Target, the UPF0342 protein STH1710 from Bacillota: MYDHAHSLARALKESQEYKSFQAAREKIKGKPAAEQMIADFHKRQMELQAEVLQGKELTQEQKEGLERLYNVLIQDLDIRDYLMAEQRLGTLLSDVYKIIGEAVDVDLPFTK

Starting nanobody: EVQLVESGGGLVQAGGSLRLSCVASGISLSFFNVAWYRQPPGNERDWVATILGSITNYADSVKGRFTVSRDNAKNTLYLQMNSLEPEDTATYYCWDFFLRIWGQGTLVTVSS

Backbone model:
Amino acid sequence: MYDHAHSLARALKESQEYKSFQAAREKIKGKPAAEQMIADFHKRQMELQAEVLQGKELTQEQKEGLERLYNVLIQDLDIRDYLMAEQRLGTLLSDVYKIIGEAVDVDLPFTK
Amino acid sequence: EVQLVESGGGLVQAGGSLRLSCVASGISLSFFNVAWYRQPPGNERDWVATILGSITNYADSVKGRFTVSRDNAKNTLYLQMNSLEPEDTATYYCWDFFLRIWGQGTLVTVSS
């Protein structure tokens, strides 16, 4: 079992999605303002996602505020590349979790 | 219940056009961070296009032929597909990066 898990991990690290993410992360490295802006966006997104998971409807102000924050972030090309790469890697991982969950007939957090 | 529902698929001749729609139900979202993916028969899911806030990005294989857009008033994401080729045959899925959910897919078949 664990030999296959290590093989999967190696394949993920060799994927174009991961390589693009690593390249984009290196461009952000050493830019504290960019790192802070990305962290602030992730924190805000997680807060709003938690509200939706609790069954709450987001207000128009909350939706527009998150969109405005995102639009500010992507004005920096390095931040934009980072967010694009992060999202594509995240989708790849979600697909991997879905394959595993379907094979063992278990609902995993990222397959709904 | 939150769902994404794709529609607009069908059979089309090579060189033709289709417009796909993806509607969110159970929650009102602005689709500011969304993507289209496609899964050709017998193959893995491939990225097609992303809306990332105010910007759009496309896979090389569809640039100049496909256009992604959104209508927040209708809670709808669109994929306009022009100059269709047989290799565009696939089930097309929308993906919301905030909700981390897939739609059920809509089948596009491009005949020669």

The site is mostly helical. It mixes nonpolar target residues such as Leu48, Val52, Leu66, Ile74 and Met84 with Tyr70 and with polar ones such as Gln49, Lys63, Glu67, Asn71, Gln87 and Asp95. All structures and binding effects here are computed, not measured. Numbering runs sequentially along each chain, with no antibody scheme. Each round mutates the template, the best nanobody so far.

Round 1. Binder Ile27, in CDR1, rests against target Val52. What does I27L do?

Result: Predicted binding is essentially unchanged, and the template stays. Leucine only grazes target Val52 and Lys56, which suggests that a snug fit here matters little.

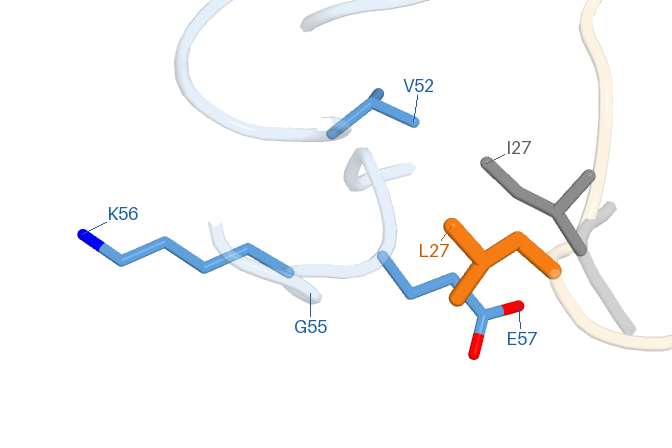
I27L near target Val52 and Lys56, with the old side chain gray, the new one orange and target residues blue. Each close-up shows one of several predicted models, with close polar atoms joined by dashes; some don't hold up in repeat predictions, and the text doesn't count them.

Round 2. Binder Phe32 in CDR1 touches target Leu66, Glu67 and Tyr70. In CDR3, Trp95 hydrogen-bonds to target Thr91, Phe97 meets Gln87 and Ile101 meets Lys112. What follows from F32M, W95T, F97Q and I101D?

Result: The set is expected to reduce affinity sharply and is dropped. No reliable complex emerges. Losing three aromatic side chains may remove too much contact surface, but no single mutation can be blamed.

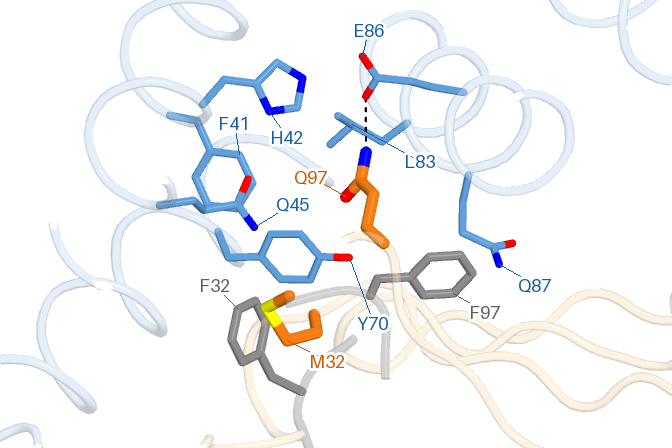
F97Q and F32M among target Phe41, Gln45, Tyr70 and Gln87.

Round 3. Binder Thr50, in CDR2, lies against target Met84. How does T50K fare?

Result: Lysine is predicted to weaken binding greatly, leaving no dependable pose, and is discarded. A long, charged side chain probably suits neither the nonpolar methionine nor the positive target Arg88 nearby.

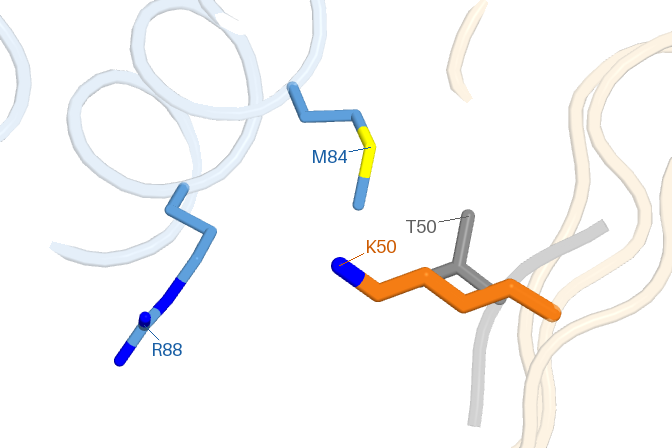
T50K beside target Met84 and Arg88.

Round 4. Binder Ser30 in CDR1 brushes target Glu67, while Leu52 in CDR2 contacts Tyr70, Ile74 and Met84. Binder Phe98 in CDR3 touches target Gln45, Leu48, Gln49, Val52, Leu58 and Leu66, with a backbone hydrogen bond to Gln49, and Ile101 meets Lys112. What do S30F, L52M, F98G and I101D do?

Result: A steep fall in affinity is expected, so the template stays. The binder cannot be placed with confidence. Removing the well-connected side chain at 98 is a plausible cause, though it is not tested alone.

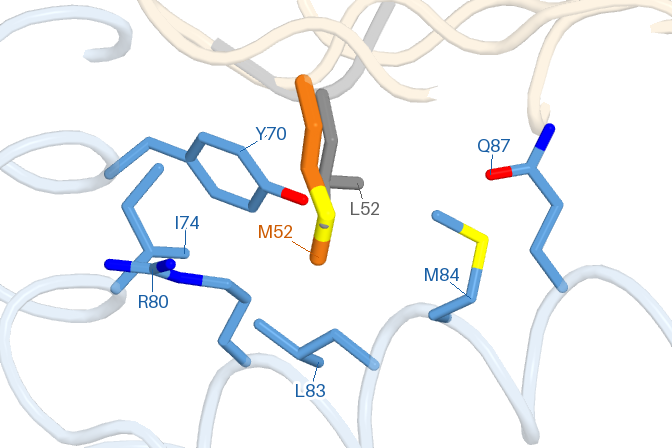
L52M near target Tyr70, Ile74 and Met84.

Round 5. Binder Ser30 still skims target Glu67, and Leu52 sits against Tyr70, Ile74 and Met84. What is the effect of S30D with L52F?

Result: The pair is predicted to strengthen binding and enters the template. Phe52 keeps the leucine's partners and adds target Leu83 and Gln87, perhaps filling this largely nonpolar patch more fully. Asp30 reaches target Lys63 but also lies near the like charge of Glu67. Either mutation could supply the gain.

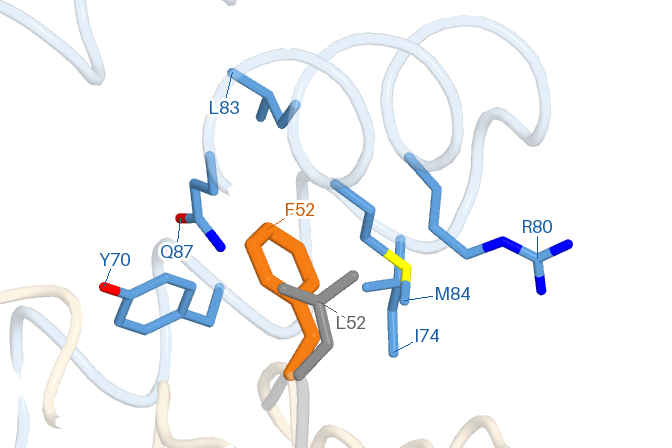
L52F among target Tyr70, Ile74, Leu83, Met84 and Gln87.

Round 6. Binder Ile27 touches target Val52, and Phe52 spans Tyr70, Ile74, Leu83, Met84 and Gln87. What happens with I27W and F52W?

Result: Together they are expected to reduce affinity markedly, and neither is kept. Trp27 adds target Leu58. Trp52 gains a backbone hydrogen bond to target Tyr70 but loses Ile74 and Gln87. Hydrogen bonds from binder Ser28 to target Lys63 and from binder Asn33 to Tyr70 also vanish, so the added bulk may disturb CDR1.

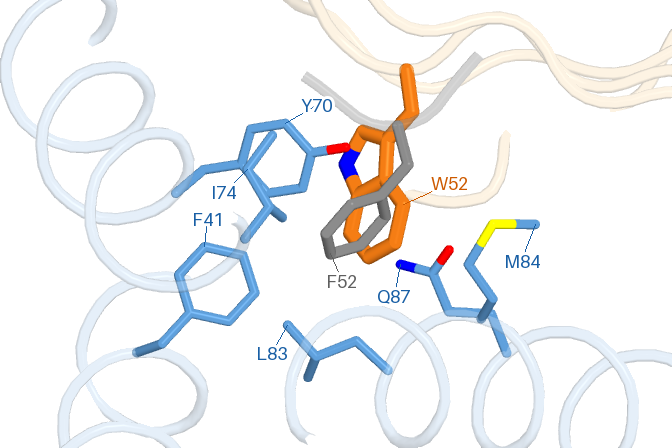
F52W with target Tyr70, Ile74, Leu83 and Met84.

Round 7. Binder Phe52 covers the same patch around target Tyr70 and Met84. What about F52P alone?

Result: Predicted binding is far weaker, with no trustworthy pose, and Phe52 remains. Proline has little reach and constrains the backbone, so it may both vacate the patch and distort CDR2.

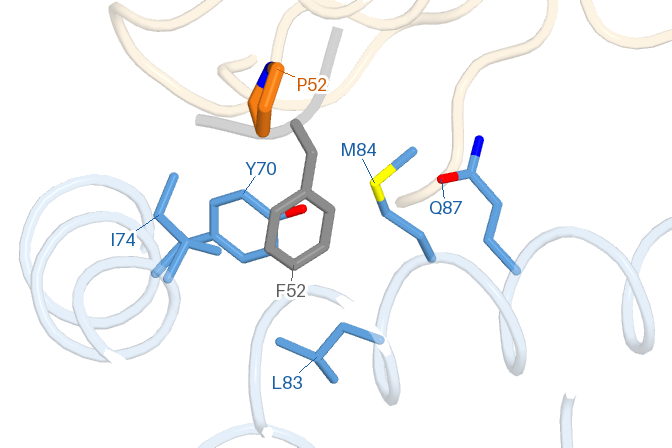
F52P facing target Tyr70, Ile74 and Met84.

Round 8. Binder Asn57, in CDR2, contacts target Met84. How does N57V compare?

Result: Valine is expected to enhance affinity and is carried forward. It also touches Met84, and a nonpolar side chain is likely a better partner for methionine than an amide is. The binder moves as well: its Asp30 forms a salt bridge with target Lys63 and its Trp47 reaches Met84, while its Ile27 leaves Val52 and its Ser28 loses the bond to Lys63.

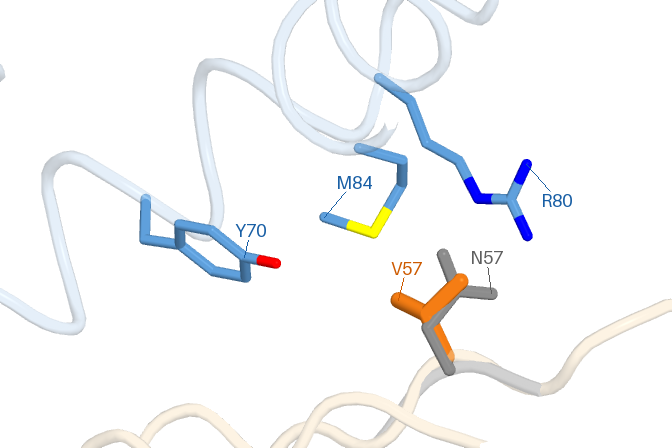
N57V near target Tyr70, Arg80 and Met84, with the old binder superimposed on the new pose.

Round 9. Binder Phe32 now touches target Lys63, Leu66 and Glu67, and Phe52 meets Phe41, Leu66, Glu67 and Tyr70. Binder Ser54 in CDR2 hydrogen-bonds to target Glu67, and Arg100 in CDR3 contacts Phe110. What comes of F32L, F52Y, S54F and R100L?

Result: These mutations are predicted to weaken binding severely and are set aside. No convincing arrangement is found, so contacts cannot explain the loss. Trading the small hydrogen-bonding serine for a bulky ring is one possible cause.

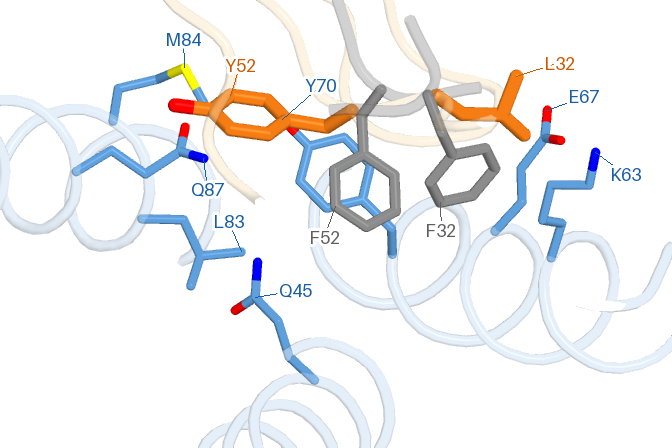
F52Y and F32L near target Lys63, Glu67, Tyr70 and Met84, with the variant superimposed on the earlier pose.

Round 10. Binder Phe52 lies against target Phe41, Leu66, Glu67 and Tyr70. Binder Phe98 touches target Gln49 and Val52, its backbone bonded to Gln49. What do F52L and F98L change?

Result: Expected affinity holds about level, and the template is retained. In a shifted pose, Leu52 contacts target Tyr70, Ile74 and Met84, while Leu98 contacts Leu48 and Gln49 and keeps the backbone bond. Leucine seems adequate at both positions, though opposing effects could be cancelling.

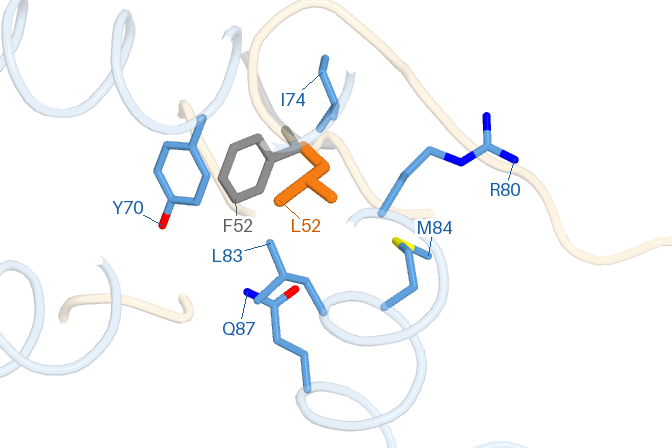
F52L by target Tyr70, Ile74 and Met84, with the old binder overlaid on the new pose.

Round 11. Binder Phe32 meets target Lys63, Leu66 and Glu67, and Ile55 in CDR2 meets Tyr70, Asn71 and Ile74. How do F32A and I55V fare?

Result: A large drop in affinity is predicted, and the pair is not adopted. The binder shifts, leaving Ala32 against target Leu66 and Tyr70, and Val55 against Ile74 alone. Binder Asp30 loses its salt bridge to target Lys63. In this setting, the new contacts apparently do not make up for those lost.

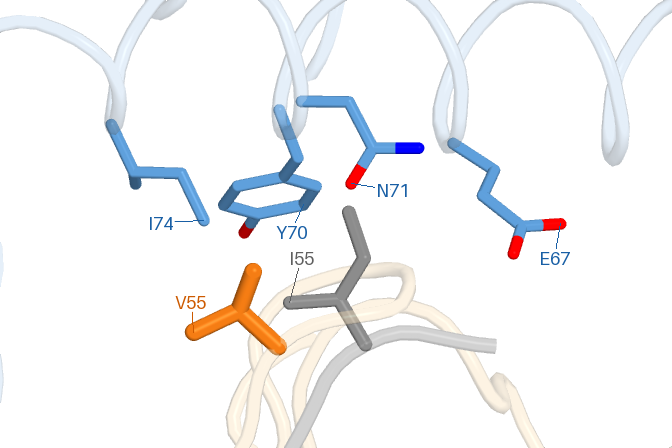
I55V near target Tyr70, Asn71 and Ile74.

Round 12. Binder Leu29, in CDR1, has no lasting target contact. Binder Phe32 touches target Lys63, Leu66 and Glu67, Ile55 touches Tyr70, Asn71 and Ile74, and Phe98 touches Gln49 and Val52. What if L29I and F98L accompany F32A and I55V?

Result: The combination is expected to enhance affinity and becomes the template. Ile29 brushes target Leu58 and Lys63, Ala32 meets Tyr70, Val55 meets Ile74, and Leu98 meets Leu48 and Gln49. The pose changes, costing the Asp30 salt bridge but restoring binder Ile27 to target Val52 and the bond from binder Ser28 to Lys63.

Comparison with round 11 shows that L29I, F98L or both reverse the predicted effect of the other two mutations. They may help CDR1 and CDR3 settle together, but the contacts do not establish how.

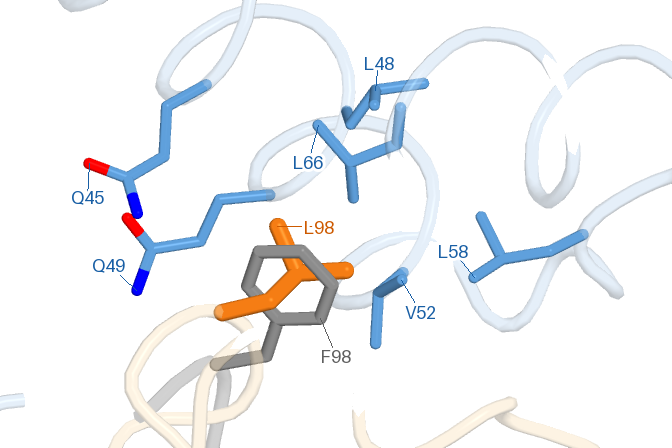
F98L among target Leu48, Gln49, Val52 and Leu58.

Round 13. Binder Asn33, in CDR1, rests against target Tyr70 and hydrogen-bonds to Gln87. What does N33H do?

Result: Histidine is predicted to weaken binding substantially, so Asn33 stays. His33 bonds to target Gln45 and Gln87, but the binder shifts. Its residues 32 and 33 both leave target Tyr70, Ile27 leaves Val52, and Ser28 loses its bond to Lys63. The larger ring probably displaces CDR1, at a cost that an extra hydrogen bond cannot repay.

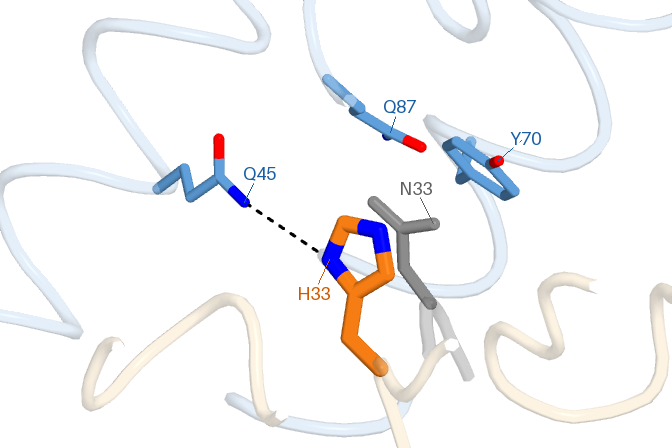
N33H with target Gln45, Tyr70 and Gln87.

Round 14. Binder Phe52 now contacts target Tyr70, Leu73, Ile74, Leu83 and Met84. In CDR3, Phe97 meets target Gln87, Leu99 meets Val52, and Arg100 skims Gln49, Gly90 and Ser94. What follows from F52A, F97L, L99G and R100Y?

Result: Affinity is expected to fall heavily, and the template stands. No credible pose is obtained. Stripping back positions 52 and 99 plausibly uncovers two nonpolar patches, although the mutations cannot be judged separately.

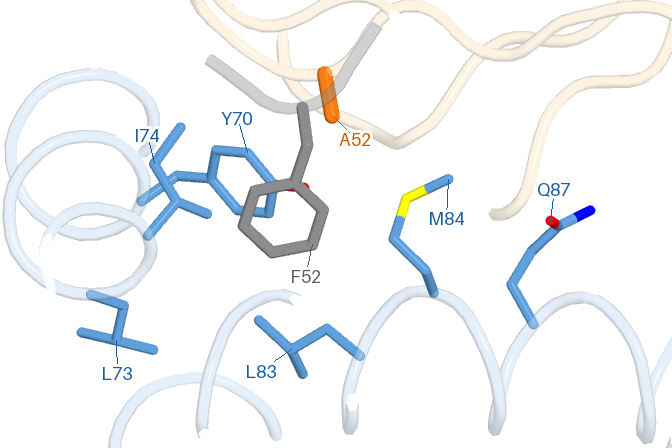
F52A opposite target Tyr70, Leu73, Ile74, Leu83 and Met84.

Round 15. Binder Ala32 and Asn33 touch target Tyr70, with Asn33 also bonded to Gln87. Binder Ser54 hydrogen-bonds to target Asn71, and Leu99 contacts Val52. How do A32I, N33G, S54K and L99I compare?

Result: The set is predicted to weaken binding greatly and is not kept. With the binder repositioned, Ile32 meets target Lys63 and Leu66, and the Ile99 backbone bonds to Gln49. Gly33 and Lys54 hold no stable contact, so the missing bonds to target Gln87 and Asn71 may contribute.

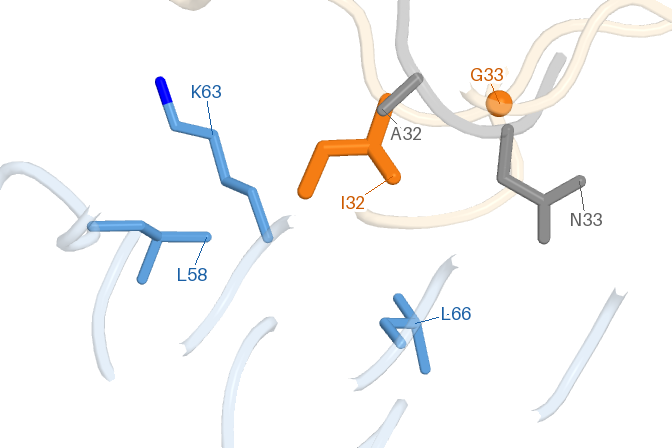
A32I and N33G near target Leu58, Lys63 and Leu66, with the old binder overlaid on the new pose.

Round 16. Binder Leu99 lies against target Val52. What is the effect of L99S alone?

Result: Serine is expected to reduce affinity sharply, and Leu99 remains. Ser99 makes no persistent contact, and as the pose shifts, binder Ile27 also leaves target Val52 and binder Ala32 leaves Tyr70. The leucine's nonpolar contact likely helps hold the wider interface in place.

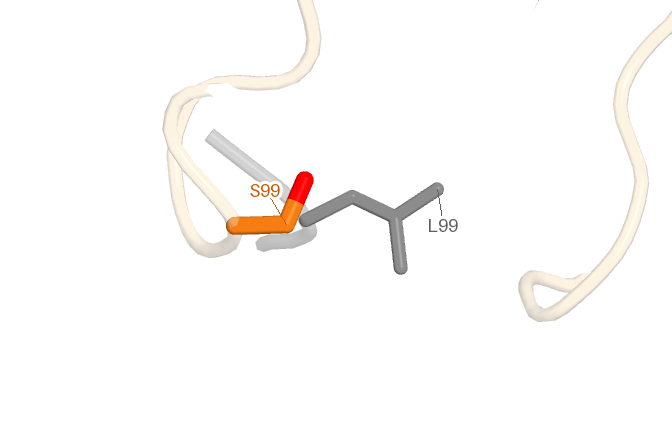
L99S, with the old binder superimposed on the new pose and no target residue near enough to draw.

The best design comes from round 12 and carries L29I, S30D, F32A, L52F, I55V, N57V and F98L. Its interface is modelled with confidence, and it is predicted to bind far more strongly than the starting nanobody.

Final nanobody: EVQLVESGGGLVQAGGSLRLSCVASGISIDFANVAWYRQPPGNERDWVATIFGSVTVYADSVKGRFTVSRDNAKNTLYLQMNSLEPEDTATYYCWDFLLRIWGQGTLVTVSS

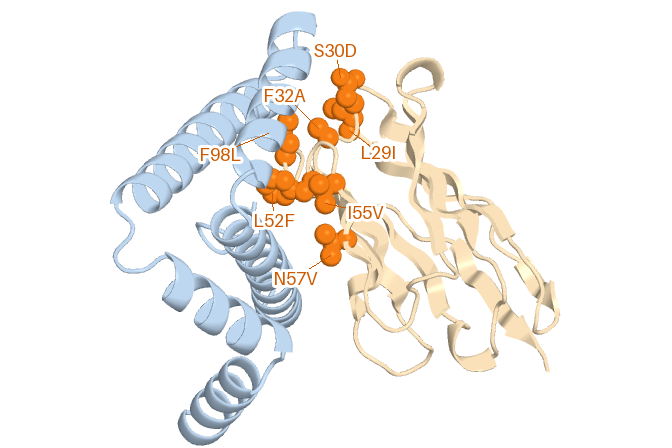
The whole final complex, with the target pale blue, the binder pale orange and side chains that differ from the start as orange spheres.

The predictions favor nonpolar cover for two parts of this target. The patch around target Tyr70, Ile74 and Met84 suits phenylalanine at binder position 52, with leucine a plausible alternative, flanked by Thr50 and Val57. The patch around target Leu48 and Val52 suits leucine at binder position 99 and leucine or phenylalanine at 98. Binder position 27 accepts isoleucine or leucine, while Ala32 and Val55 are favored only alongside Ile29 and Leu98.

Compact polar side chains complete the modelled interface: binder Asn33 bonds to target Gln87, Ser28 to Lys63 and Ser54 to Asn71. Binder Trp95 and Trp102 lie against target Thr91, and framework Arg45 and Arg70 form salt bridges with target Asp95 and Glu67, respectively. Of these, only Asn33 is tested alone.

The clearest things to avoid, according to the predictions, are lysine at binder position 50, proline at 52, histidine at 33 and serine at 99. Tryptophans at 27 and 52 are disfavored as a pair. Because this binder shifts readily, a mutation is best judged by its effect on the whole interface, with its companion mutations in place.